# Minibinder design against a Chlamydiota 1,4-dihydroxy-2-naphthoyl-CoA hydrolase

The target is 1,4-dihydroxy-2-naphthoyl-CoA hydrolase from Chlamydiota.

Target sequence: MFEYRTQIRMRNTDATGHLFFSEQFNLALEAFEEFLTSVNRDVGHLLNQIEMPIVHAEADYKKPLQLRDLLKIKLGINRLGNTSFSISYFLFNLKTQEEVGSVVIVHVCTDSITKKSISLPLQLRECLERHLWEKDSLNAAVKEE

Starting binder: GRDFVIVIDLARRRTTIDAGEERPVPPTPNVIVVRDADDPDVRRSPDGYLSFTVTLPDGREAPFHLRLFM

Predicted structure:
Amino acid sequence: MFEYRTQIRMRNTDATGHLFFSEQFNLALEAFEEFLTSVNRDVGHLLNQIEMPIVHAEADYKKPLQLRDLLKIKLGINRLGNTSFSISYFLFNLKTQEEVGSVVIVHVCTDSITKKSISLPLQLRECLERHLWEKDSLNAAVKEE
Amino acid sequence: GRDFVIVIDLARRRTTIDAGEERPVPPTPNVIVVRDADDPDVRRSPDGYLSFTVTLPDGREAPFHLRLFM
């Protein structure tokens, strides 16, 4: 899985230094942006031609995070559709080694000019296929959405 | 161009965000529903953020500033 590391900052926290729970989505998207940078050689030429709007997202909150906590986010593609793909994100506190939450974000591929949904371009699909994440046999049953 | 529905389930410690049709969710003090299409306090920024604030049952305010348009 692709890994991204960051630190919880004041913009992410309430007055007591605890992470706003909505910030798990934004931290996941930071990891996704870093992932896209890491595969820019493979897909960068396509990213000016397509958009990847979010159509569904979910977050599960397990343990709190505080200001200055070091965070590791692991991400992988959990499902590829014809026009869509789903990314799973797992968030870990680096000091405690505990999973603190999880995020799933579903993107649809659209043409940047027409804004209509399109099939995943082949090079994007192949890149995403190389990053398929299989947690165990449970995830295999869900892959086909 | 899609409207979002955000469901915050405090008892299950879970948030969902969906583009399109609202799923039926009973209104309870532990479930907060924000409908982008219906709520004038939900703001969209030119750089792709959806922003709003919810009041939790304990009186705390939880800001949402979500990058949903990429």

Every structure and binding outcome here is predicted, and none has been measured.

## The binder's second and sixth strands

The first variant makes three swaps in the binder, T15V, A19V and L66V, and the modelled interface improves. In the second strand, Thr15 hydrogen-bonds to target Tyr61 and packs against it and Phe25. Val15 gives up that side-chain bond, keeps the packing and the backbone pairing with target Ala59, and also reaches target Phe21. Val19 pairs with target Val55 as alanine does, while Val66, in the sixth strand, adds target Ser22 to its contact with Phe25. Valine suits both strands and aromatic surroundings, which may explain the gain, though no swap can be credited alone. This variant becomes the parent, the design on which further swaps are made.

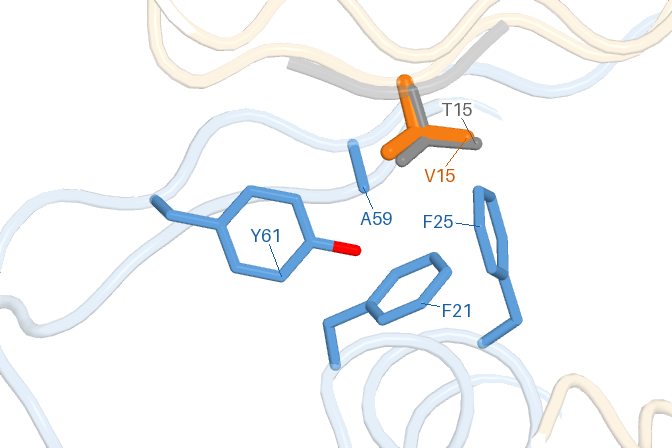
T15V beside target Phe21, Phe25, Ala59 and Tyr61, with the old side chain in gray, the new one in orange and target residues in blue. Dashes in these pictures mark polar contacts in a single prediction; the description keeps to bonds found in a majority of the models.

With R2A, R14E and F64D, the binder is far less likely to bind, by the model, and no reliable pose emerges. In the parent, Arg2 only grazes the target, Arg14 forms a salt bridge with target Asp60, and Phe64 rests on target Phe21 and Ser22. Glu14 would face a like charge and Asp64 would press a carboxylate against an aromatic ring, so either could be responsible.

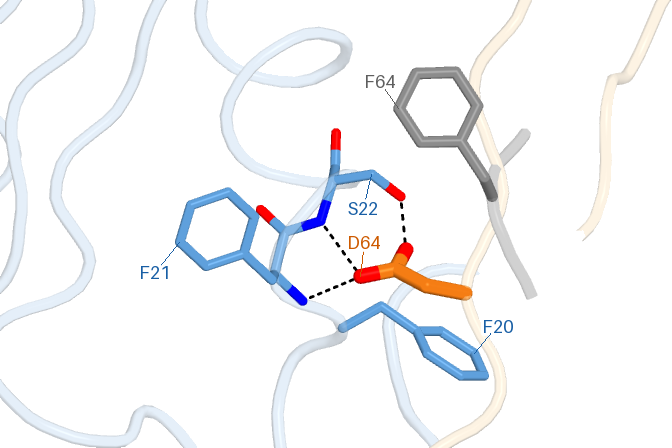
F64D with target Phe20, Phe21 and Ser22.

Next come V19P, P63F and V66L, and predicted affinity is much lower. Pro19 still touches target Val55 but loses the backbone pairing, as expected for a residue with no amide hydrogen to donate. Phe63 keeps proline's contacts with target Phe20 and Ser22, and the restored Leu66 holds target Phe25 but lets go of Ser22. Broken strand pairing is a plausible cause, although the three effects cannot be separated.

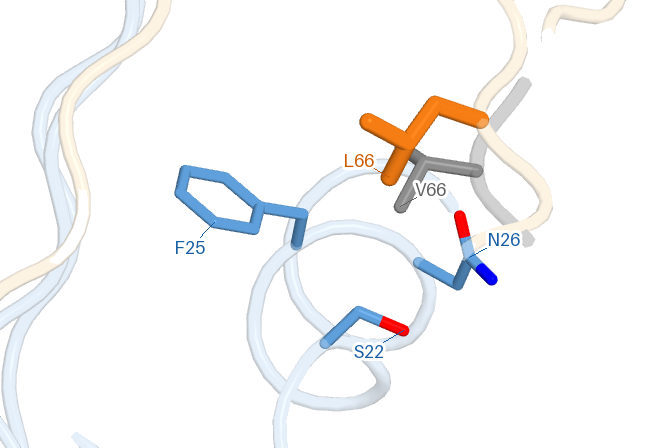
V66L with target Ser22, Phe25 and Asn26.

## Around target Phe21 and away from the interface

The modelled interface improves with D39N, F52V and A62V. Neither loop position 39 nor position 52 in the fifth strand makes steady contact with the target, before or after. Val62 sits on target Phe21 as Ala62 does, offering more nonpolar surface to the ring. Elsewhere, binder Leu68 gains packing on target Ile54, while binder Val54 leaves target Phe21 and backbone bonds to target His56 and Ser22 drop out. These mixed changes do not clearly explain the gain. All three swaps are carried forward.

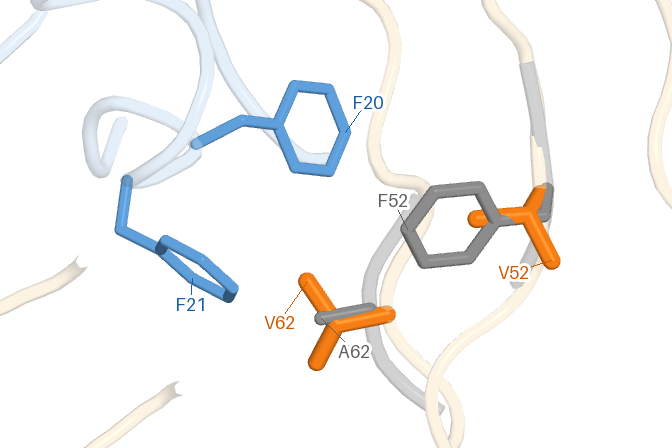
A62V and F52V, shown with target Phe20 and Phe21.

D36T alone makes the binder more likely to bind, by the model. Neither aspartate nor threonine at this loop position touches the target steadily. The new contacts appear at the binder's ends, where Arg2 packs on target Pro53 and Met70 on target Leu29 and Glu33. The effect is presumably indirect, perhaps a small adjustment of the fold. This variant is the new parent.

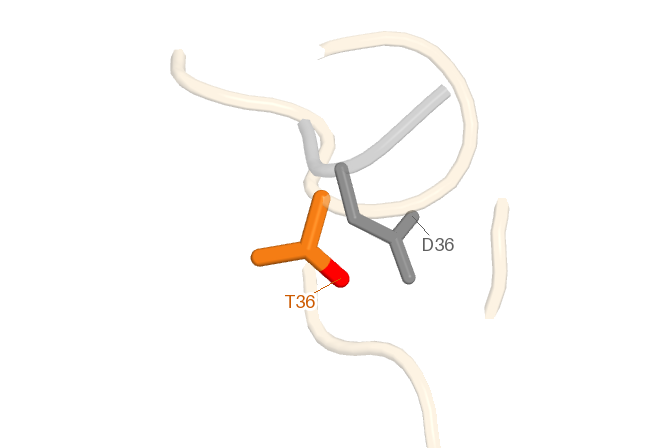
D36T, with no target residue near enough to be drawn.

## The target's exposed strand and the helix carrying Glu33

Combining R13Y, P63F and L68I makes the modelled interface deteriorate sharply. Tyr13 keeps the backbone pairing and packing with target Tyr61, but loses arginine's additional hydrogen bond to that backbone. In this parent, Pro63 packs on target Phe20 and bonds through its backbone to Ser22, whereas Phe63 scarcely reaches either. Ile68 likewise only brushes target Ile54, where leucine packs. Loosening at several separate sites probably adds up.

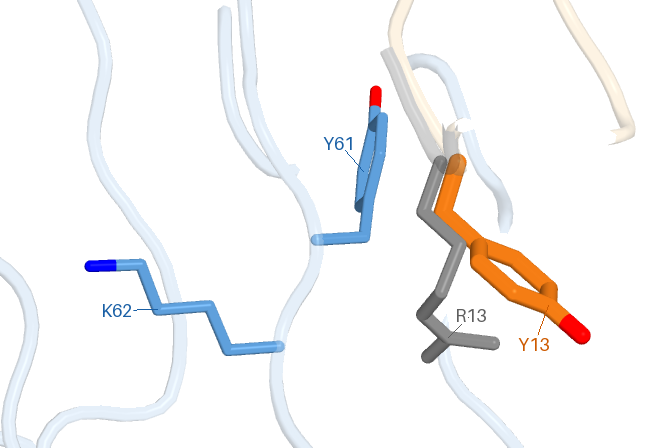
R13Y with target Tyr61 and Lys62.

R2K, F4L and R67K look conservative, yet predicted affinity is far lower. Lys2 loses arginine's packing on target Pro53 and its hydrogen bond to the Ile54 backbone. Leu4 loses what was only a glancing contact with target Ile54. Lys67 keeps the backbone bond to target Asn26 but not the salt bridge to Glu33, and binder Met70 leaves target Leu29 and Glu33. Lysine preserves the charge, but its shorter reach and single amino group may not reproduce arginine's geometry.

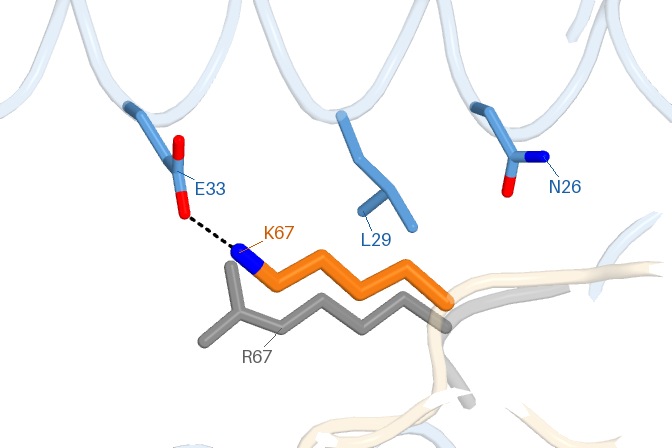
R67K with target Asn26, Leu29 and Glu33.

After R2F, R14H and T16E, predicted affinity is about the same. Phe2 still packs on target Pro53, without the hydrogen bond to Ile54. His14 trades arginine's salt bridges with target Glu58 and Asp60 for packing on Glu58 and hydrogen bonds to Asp60 and the Ala59 backbone. Glu16 packs on target His56, where threonine hardly meets the target. Binder Met70 again loses its packing, so that loss alone need not be costly. Gains may be offsetting losses, and the parent stays.

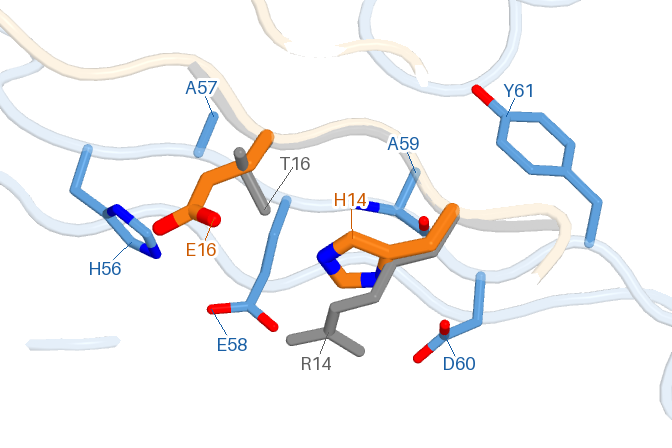
R14H and T16E along the target stretch from His56 to Tyr61.

On its own, R67V leaves the binder less likely to bind, by the model. The backbone bond to target Asn26 survives, Val67 packs on target Leu29, and binder Met70 gains a backbone pairing with target Met52. The salt bridge to target Glu33 is gone, however. Since nothing else is swapped, this suggests that the charge pair is worth more than the contacts replacing it.

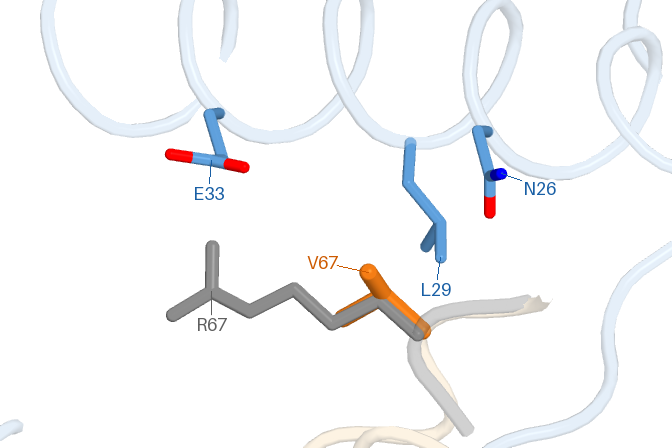
R67V with target Asn26, Leu29 and Glu33.

The variant with R14S, V19L and V66F has much lower predicted affinity. Ser14 makes only marginal contact, with nothing to replace arginine's salt bridges. Leu19 behaves like valine against target Val55. Phe66 keeps target Phe25, leaves Ser22 and extends to Ile54 and Ala57. Meanwhile binder Arg67 loses its bridge to target Glu33, and binder Leu68 comes off target Ile54. The large ring may be displacing its neighbours, compounding the loss at position 14.

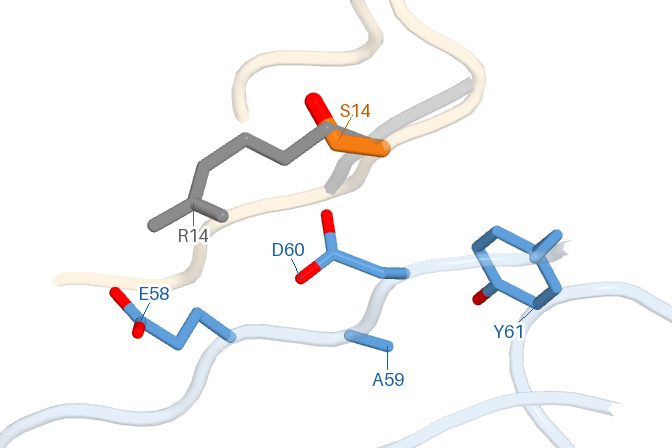
R14S with target Glu58, Ala59, Asp60 and Tyr61.

R13Y returns with D18K and F64P, and the modelled interface deteriorates severely, leaving no trustworthy pose. The swaps remove the Arg13 side chain that bonds to target Tyr61, the Asp18 that bonds to target His56, and the Phe64 ring on target Phe21. Proline could also distort the sixth strand. Without a pose, these remain guesses from the parent's contacts.

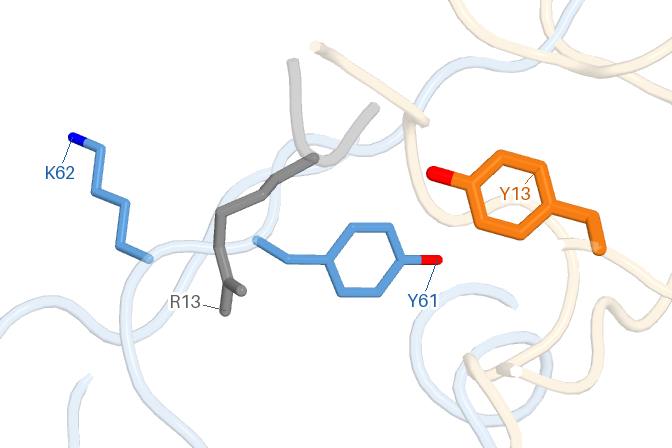
R13Y laid onto the parent's pose, with target Tyr61 and Lys62.

## The aromatic patch and its acidic flanks

V62L leaves the modelled interface essentially unchanged. Leucine packs on target Phe21 just as valine does, and the only contact lost is between binder Met70 and target Glu33. The position seems to accept either aliphatic side chain, and the parent keeps valine.

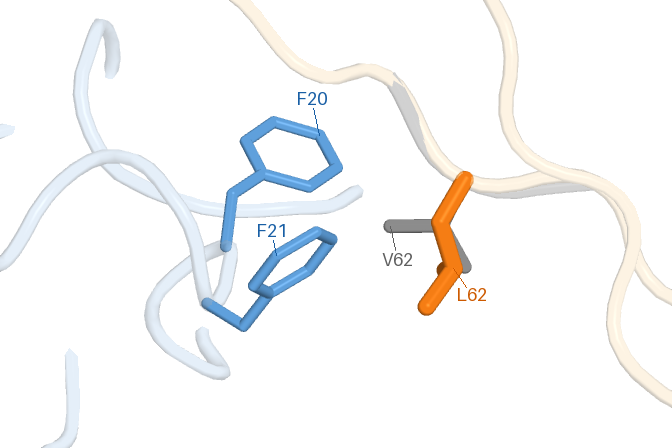
V62L with target Phe20 and Phe21.

A variant carrying D18Q, F64Q and R67E is much less likely to bind, by the model. Gln18 keeps the hydrogen bond to target His56 and adds one to the Val55 backbone. Gln64 stays against target Phe21 and Ser22 and gains hydrogen bonds to the serine. Glu67 packs on target Leu29 but puts a negative charge beside Glu33, where arginine forms a salt bridge. Repulsion and the loss of an aromatic ring probably outweigh the added polar bonds.

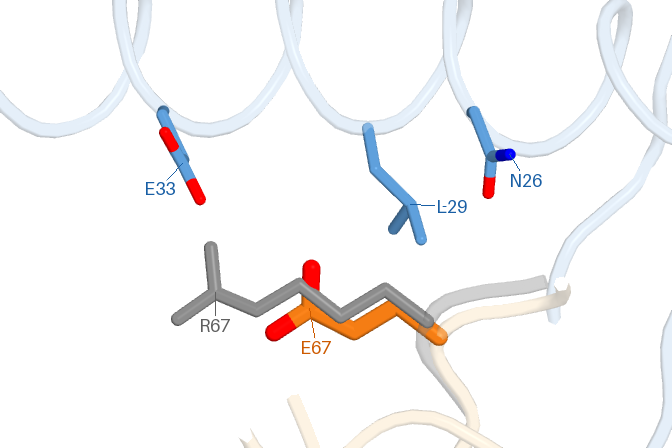
R67E with target Asn26, Leu29 and Glu33.

Predicted affinity drops steeply with I17L, Y49W and F64M. Leu17 keeps the backbone pairing with target Ala57 but loses isoleucine's packing on Phe25 and Ala57. Trp49, in the fifth strand, packs on target Asn26, which tyrosine only skims. Met64 touches the same target residues as phenylalanine, though with a flexible chain in place of a flat ring. Shape may matter here as much as hydrophobicity, particularly the β-branch at position 17.

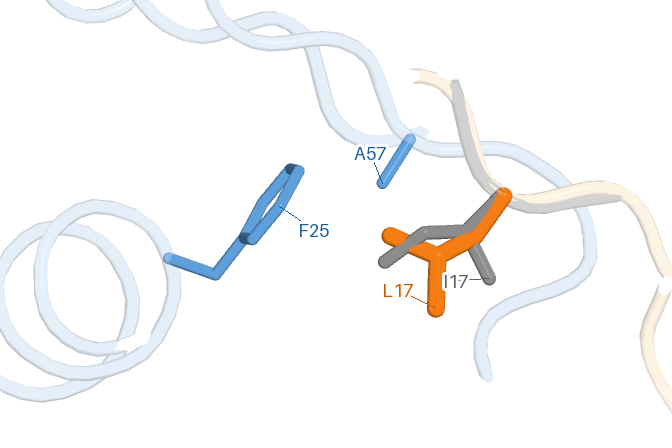
I17L with target Phe25 and Ala57.

With F64N as the only swap, the modelled interface deteriorates greatly. Asn64 packs on and hydrogen-bonds to target Ser22 but no longer reaches Phe21. Binder Val62 also shifts from target Phe21 to Phe20, His65 loses its backbone bond to target Ser22, and Ile17 stops packing on target Ala57. Phe64 therefore appears both to cover the target's ring and to hold neighbouring contacts in place, consistent with every other variant that replaces it.

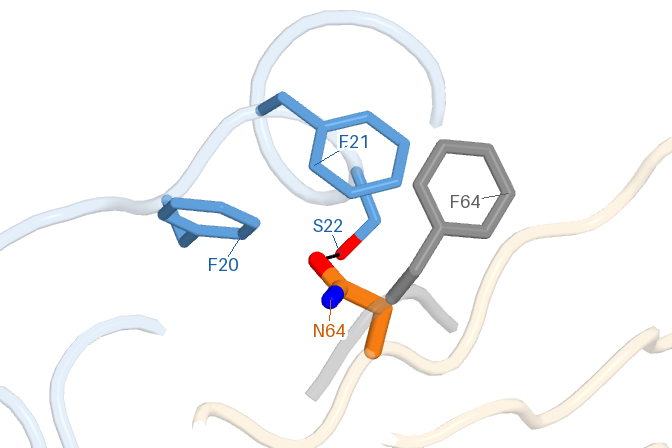
F64N with target Phe20, Phe21 and Ser22.

R2I, R14K and Y49L together give lower predicted affinity. Ile2 loses arginine's hold on target Pro53 and Ile54, and Leu49 loses tyrosine's faint contact with target Asn26. Lys14 packs on target Glu58 and Asp60 but forms a salt bridge only with Glu58. Binder Ile17 also stops packing on target Ala57, and Val66 on target Ser22. The cost may be spread over these small losses, and the parent is retained.

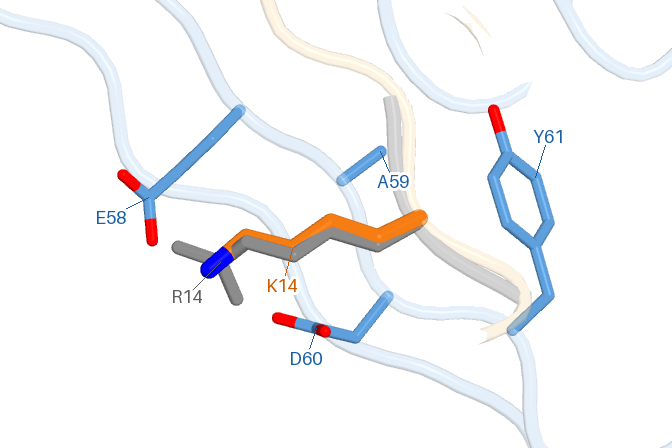
R14K with target Glu58, Ala59, Asp60 and Tyr61.

## What this target wants from a binder

The best design is the parent established by D36T, which also carries T15V, A19V, L66V, D39N, F52V and A62V. Its interface is confidently modelled, and it is predicted to be far more likely to bind than the starting design.

Final binder: GRDFVIVIDLARRRVTIDVGEERPVPPTPNVIVVRTADNPDVRRSPDGYLSVTVTLPDGREVPFHVRLFM

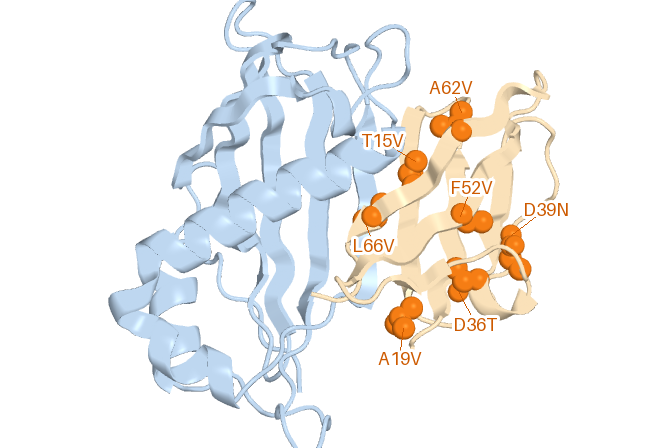
The final complex, with the target in pale blue, the binder in pale orange and the side chains that differ from the start as orange spheres.

The predictions favor a binder strand whose positions 13, 15, 17 and 19 pair through the backbone with target Tyr61, Ala59, Ala57 and Val55. The preferred side chains at 15, 17 and 19 are nonpolar and β-branched, with the first two covering target Phe25. In the sixth strand, the models favor phenylalanine at 64 and valine or leucine at 62 against target Phe21, alongside Pro63 and a compact Val66. The backbone at 65 and 67 bonds to target Asn26.

Around that core, the predictions favor arginine at 67 for target Glu33, and a side chain at 14 that can engage target Glu58 and Asp60, such as arginine or possibly histidine. Arg13 and Leu68 are worth keeping, though neither is tested alone. Positions off the interface can matter too, as Thr36 shows.

The clearest things to avoid are a small polar residue at 64 and giving up the salt bridge at 67. On evidence from combined swaps, the models also disfavor acids facing the target's acids, new prolines at 19 or 64, and bulky rings at 63 or 66.